Biochemist: We have a 94-residue minibinder and its target, a PBP domain-containing protein from Halomonadaceae.

Target: MLFCIHAYAENSTSPHDLVLIANPDSRTPMSISRETARAIFAMRQRSLDDSGAAIEVFVLPDASPVHSRFAKQVLGIYPSQLRLAWDRGVYSGTGQAPNQVTNQAQMLDRIANTTNGVGYVEREWVDERVRAIPLR

Starting design: DEEELRRLIRRLFRLIRRYLNNNGPSREEILKVVERVEEAVERIMENSSDPEELEELDQIRFNLEQLRDMLENEDDDDEFFIEFFFDFFLEDEQ

A model of the two together, with the target as the first chain:
């Protein structure tokens, strides 16, 4: 078995790394800050520009290990804290819960069919139906 | 123990609020308190076998790591994170 420097450099990212995704036709910027990503997924930022077009946020179930990794590694938020933010908005009438999907295949399908949809999948799931959004 | 942990977290919260309002203290002073909170968390975790307590402490440790990163990088000031971090402990006081 031969290991080479080229292979190590190309393996700087894992197929299991979580990636933010959006509809290819969306007005979502080419990149966003971690702070902006937190605000979007906590349902505190409802649009990306002055047009008022709402962002449609999609999440996996709270029990999903992929969801837990996304919250911790990408957003820097413990999953229970994210749920608390949603519940507070719903109870107070000031916000909404995000749309829930059951698995990564459904996530891709919903994002591909929702112009202002934003979600996440593991890198190996990304295909041409969605656009990856890097954090800056 | 647990009471000392709560006291240190309240102190940490007050220092961070002053820092964000440009009313002292220094980042170094805050980081020293973070270290004391981390030590208290670790001590409790070492003596615990309760899965719920360990998960709660893991959440605190995770949030302290994010706070440390914010303070050391200077360009990642996220009030959303600060709200999340302290809600856990300030909620108990009503």
């Amino acid at each position: 078995m031969l290991f080479c420097i080229h292979a190590y450099a190309e393996n700087s990212t894992s197929p299991h790394d979580l990636v933010l995704i959006a509809n290819p036709d969306s007005r979502t910027p080419m990149s966003i800050s971690r702070e902006t990503a937190r605000a979007i997924f906590a349902m505190r930022q409802r649009s990306l520009d002055d047009s008022g077009a709402a962002i449609e946020v999609f999440v996996l179930p709270d029990a999903s290990p992929v969801h837990s990794r996304f919250a911790k590694q990408v957003l820097g938020i413990y999953p229970s804290q994210l749920r608390l933010a949603w519940d507070r908005g719903v109870y107070s009438g000031t916000g909404q819960a995000p749309n829930q999907v059951t698995n990564q295949a459904q996530m891709l399908d919903r994002i591909a069919n929702t112009t202002n949809g934003v979600g996440y999948v593991e890198r190996e799931w990304v295909d041409e139906r969605v656009r990856a959004i890097p954090l800056r | 123990d647990e009471e000392e942990l709560r006291r240190l977290i309240r102190r940490l919260f007050r220092l961070i609020r002053r820092y964000l309002n440009n009313n002292g203290p220094s980042r170094e002073e805050i980081l020293k308190v973070v270290e004391r909170v981390e030590e208290a968390v670790e001590r409790i975790m070492e003596n615990s076998s309760d899965p719920e307590e360990l998960e709660e402490l893991d959440q605190i440790r995770f949030n302290l790591e994010q706070l440390r990163d914010m303070l050391e990088n200077e360009d990642d000031d996220d009030e959303f994170f600060i709200e999340f971090f302290f809600d856990f402990f300030l909620e108990d006081e009503q």

How does the binder sit?

Structural biologist: The structures, and every effect inferred by comparing them, are computed rather than measured. Binder helix 3 lies along target G76, I77 and Y78, with its F62 against all three. On helix 4, F80 rests near target R38 and R44, while F84 meets target I77, Q81 and A85.

Biochemist: What would you anticipate from E55A with F84I in the binder?

Structural biologist: A predicted decline. E55 hydrogen-bonds to target Y78, and F84 nestles against target I77 and A85. Smaller side chains may give up those contacts, but the mutant cannot be placed reliably.

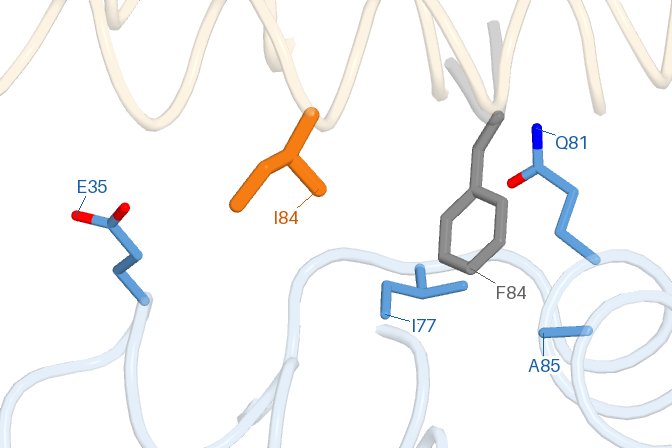
F84I overlaid on the earlier pose, with the old side chain gray, the new orange, and target E35, I77, Q81 and A85 blue. The close-ups each come from a single predicted structure, whose polar contacts are dashed; a bond that most other predictions lack is treated as absent in the text.

Biochemist: How would binding shift with A40V and F81Q?

Structural biologist: It is predicted to strengthen, making this the running best. Binder F81 only grazes the target, whereas glutamine hydrogen-bonds to target R38 and the G76 backbone. Position 40 makes no lasting contact, so the new amide is a plausible cause, though neither edit is tested alone.

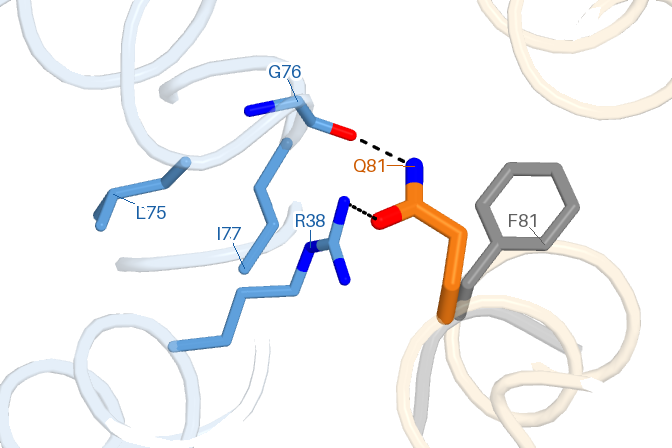
F81Q beside target R38, L75, G76 and I77.

Biochemist: I'm worried D58F with F85Q might wreck binding. Should I be?

Structural biologist: Yes, it is predicted to worsen sharply, with no dependable pose. Phenylalanine cannot reproduce D58's salt bridge to target K72 or hydrogen bond to Y78. Binder F85 has no steady target partner, but could support the fold.

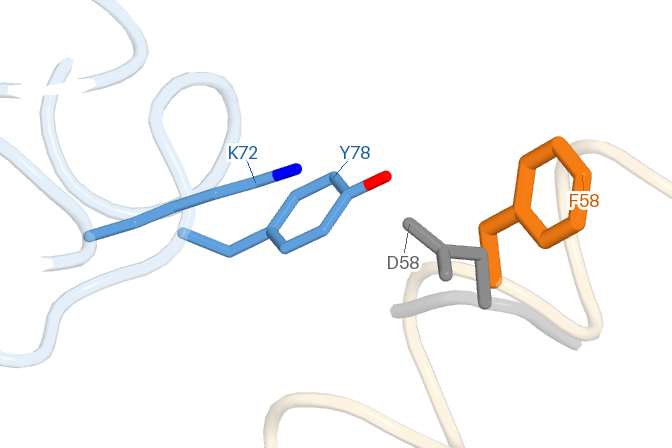
D58F overlaid on the earlier pose, near target K72 and Y78.

Biochemist: Does Q59E with F85I represent an improvement?

Structural biologist: Yes, a predicted improvement, and both carry forward. E59 keeps the contact with target Y78 and hydrogen bond to S80, but stops leaning on target Q81. Position 85 stays off the interface. These contacts don't explain the gain.

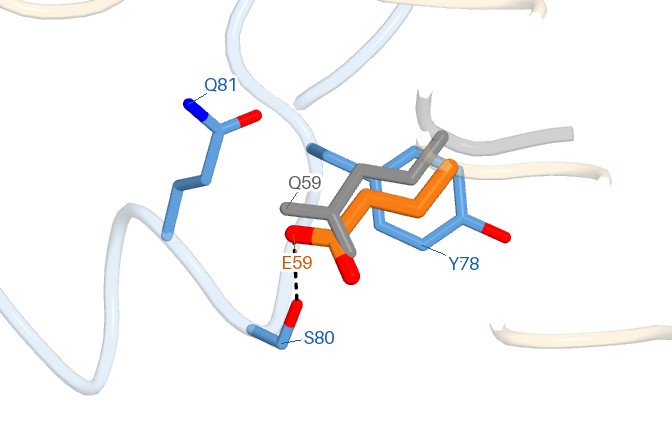
Q59E beside target Y78, S80 and Q81.

Biochemist: Is E83K with F84Y likely to strengthen binding?

Structural biologist: No, it is expected to weaken greatly. Lysine puts a positive charge where E83 pairs with target R44, and tyrosine adds a hydroxyl to a largely nonpolar site. Either could hurt, but the mutant's placement is uncertain.

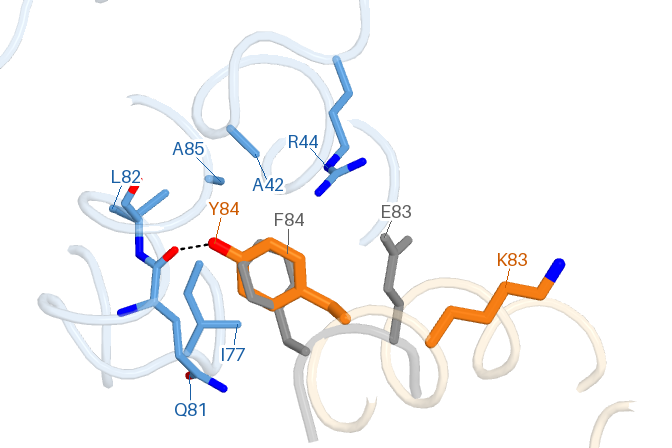
F84Y and E83K with target A42, R44, I77, Q81, L82 and A85.

Biochemist: What's your best estimate for N63T: does it strengthen, weaken or preserve binding?

Structural biologist: Weakens, by this prediction. Both side chains hydrogen-bond to target Q81, but binder F84 loses its contacts with that residue, and D58 stops resting against target Y78. The branched threonine may shift how the helices sit.

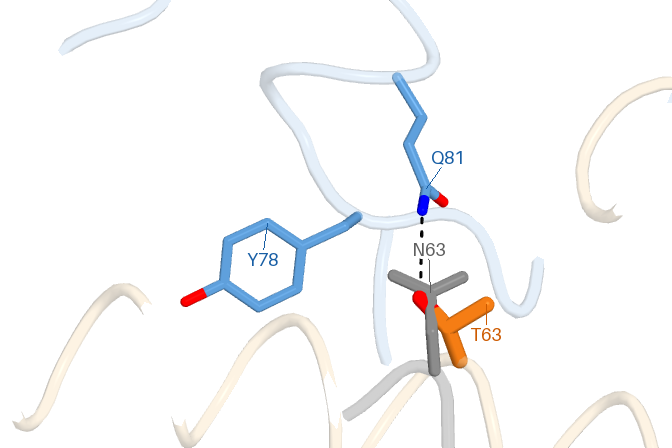
N63T beside target Y78 and Q81.

Biochemist: What would you anticipate from N22G?

Structural biologist: Essentially no predicted change. This loop position has no regular target contact with either residue, and the running best stays.

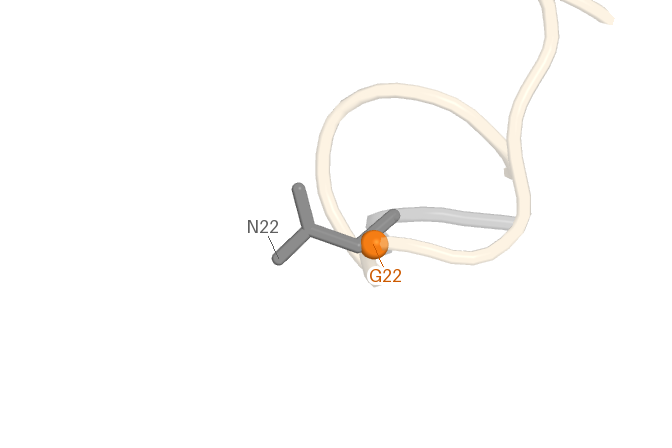
N22G, with no target residue close enough to draw.

Biochemist: How would binding shift with Q66Y and E91V?

Structural biologist: Modelled binding weakens greatly, and no clear pose emerges. Q66 lies against target G76, where tyrosine may be too bulky, and valine cannot keep E91's salt bridge to target R88.

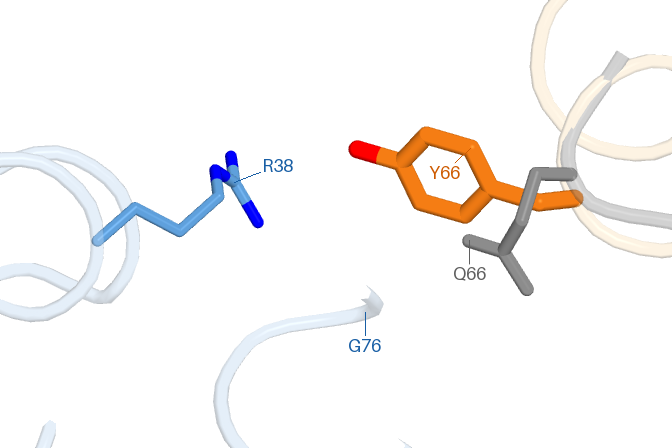
Q66Y overlaid on the earlier pose, near target R38 and G76.

Biochemist: Should I worry about Q81D with F84H?

Structural biologist: Yes, binding is predicted to worsen sharply. Binder D81 gains a salt bridge to target R38, but loses the G76 hydrogen bond and approaches the target's negative E35. H84 bonds to target G76's backbone and keeps I77, yet leaves target A42, Q81 and A85. Binder D78 and E83 also lose their salt bridges.

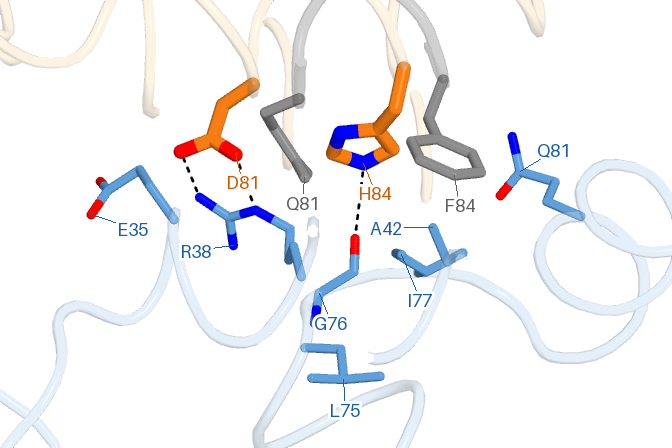
F84H and Q81D with target E35, R38, A42, L75, G76, I77 and Q81.

Biochemist: Is N63E an improvement?

Structural biologist: No, a large predicted regression, without a trustworthy pose. Since threonine also falls short, asparagine's particular shape and neutral amide may suit the hydrogen bond to target Q81.

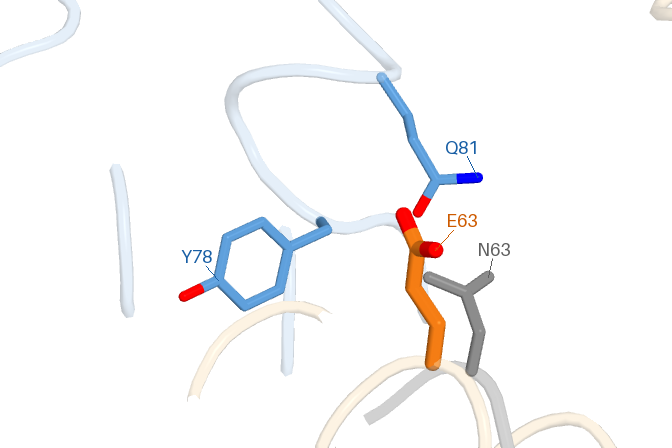
N63E overlaid on the earlier pose, near target Y78 and Q81.

Biochemist: Is D58S with D78E likely to strengthen binding?

Structural biologist: No, computed binding is far weaker, and the pose is unresolved. Serine lacks D58's charge for target K72. In the binder's loop, D78 pairs with target R38 close to E35, so a longer acid might meet more repulsion.

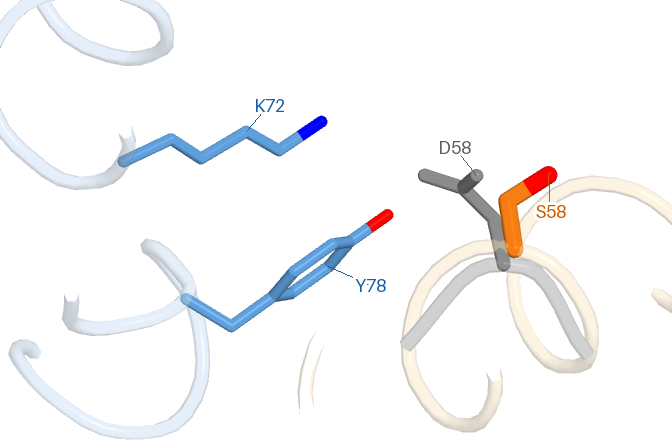
D58S overlaid on the earlier pose, near target K72 and Y78.

Biochemist: And your estimate for E55N with Q81S?

Structural biologist: Much weaker, by this prediction. Binder E55 reaches target Y78, and binder Q81 reaches target R38 and G76. Both replacements may be too short, though there is no reliable pose to show it.

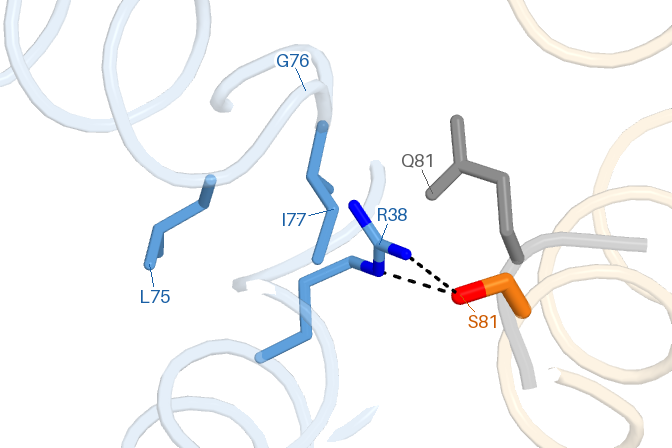
Q81S with target R38, L75, G76 and I77.

Biochemist: What outcome would you anticipate from F80L?

Structural biologist: A large predicted improvement, giving a new running best. F80 touches target A39 and R44; leucine keeps both and adds R38. Its smaller, more flexible side chain may fit better between the arginines' hydrocarbon stems.

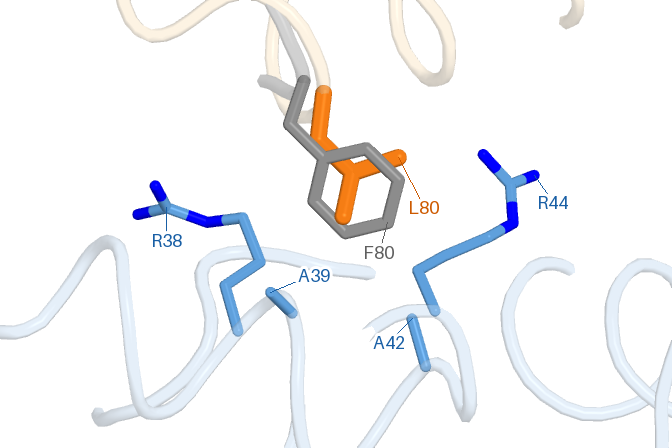
F80L beside target R38, A39, A42 and R44.

Biochemist: How would binding shift with E55D and F84L?

Structural biologist: It is expected to weaken greatly. The shorter D55 loses the hydrogen bond and only brushes target Y78, against which binder D58 no longer packs. L84 keeps target I77 and the backbone hydrogen bond to target Q81, but loses its other packing. Binder Q66 gains contact with target G76, apparently too little to compensate.

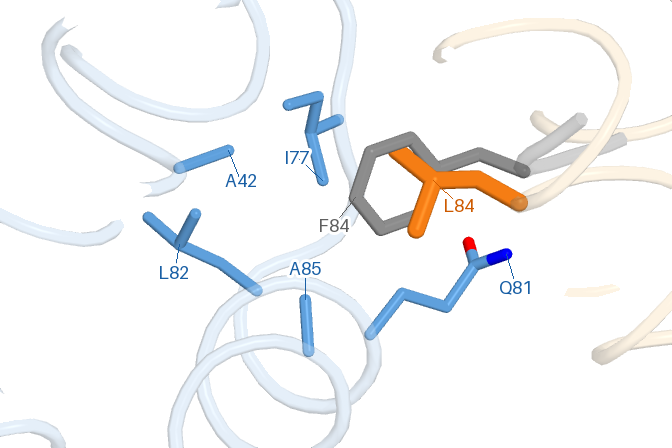
F84L beside target A42, I77, Q81, L82 and A85.

Biochemist: Should E59I with E83D worry me?

Structural biologist: Yes, predicted binding falls steeply, with no convincing pose. Isoleucine's side chain cannot replace E59's hydrogen bond to target S80, and aspartate may not reach target R44 as E83 does.

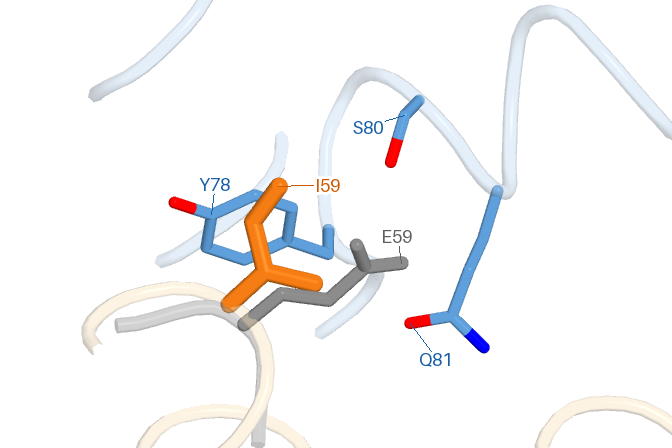
E59I overlaid on the earlier pose, near target Y78, S80 and Q81.

Biochemist: Does I60T improve binding?

Structural biologist: No, it is predicted to be neither better nor worse. Although on helix 3, neither residue steadily engages the target. The edit is not kept.

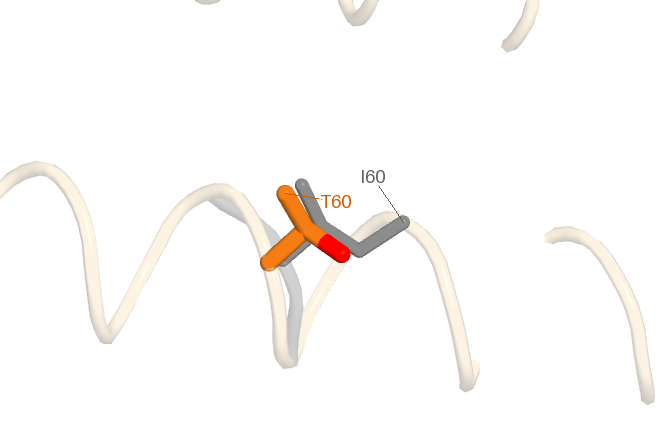
I60T, with no target residue close enough to draw.

Biochemist: Which design is best overall?

Structural biologist: The one carrying A40V, Q59E, F80L, F81Q and F85I. It is predicted to bind far better than the start, with a confidently modelled interface.

Final design: DEEELRRLIRRLFRLIRRYLNNNGPSREEILKVVERVEEVVERIMENSSDPEELEELDEIRFNLEQLRDMLENEDDDDELQIEFIFDFFLEDEQ

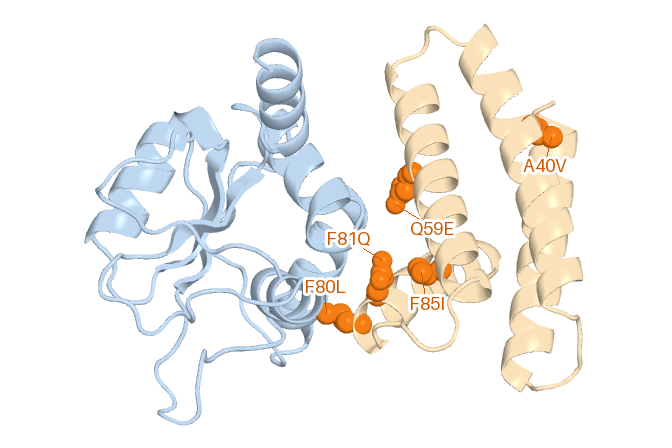
The final complex, target pale blue and binder pale orange, with side chains changed from the start as orange spheres.

Biochemist: So what does this target want from a binder?

Structural biologist: On helix 3, the predictions favor acids at 55, 58 and 59, gathered around target Y78 and reaching K72 and S80, plus asparagine at 63 for target Q81. Binder F62 covers the target's G76 to Y78 loop, though no mutant tests it.

On helix 4, they favor leucine at 80 against the target's arginines, glutamine at 81 beside target R38, glutamate at 83 for target R44, and phenylalanine at 84 across target A42, I77 and A85.

They argue against shortening or neutralizing those acids, reversing their charge, adding negative charge near target E35, or replacing binder N63 or F84. Most of this rests on paired edits; the preferences at 63 and 80 are the best isolated.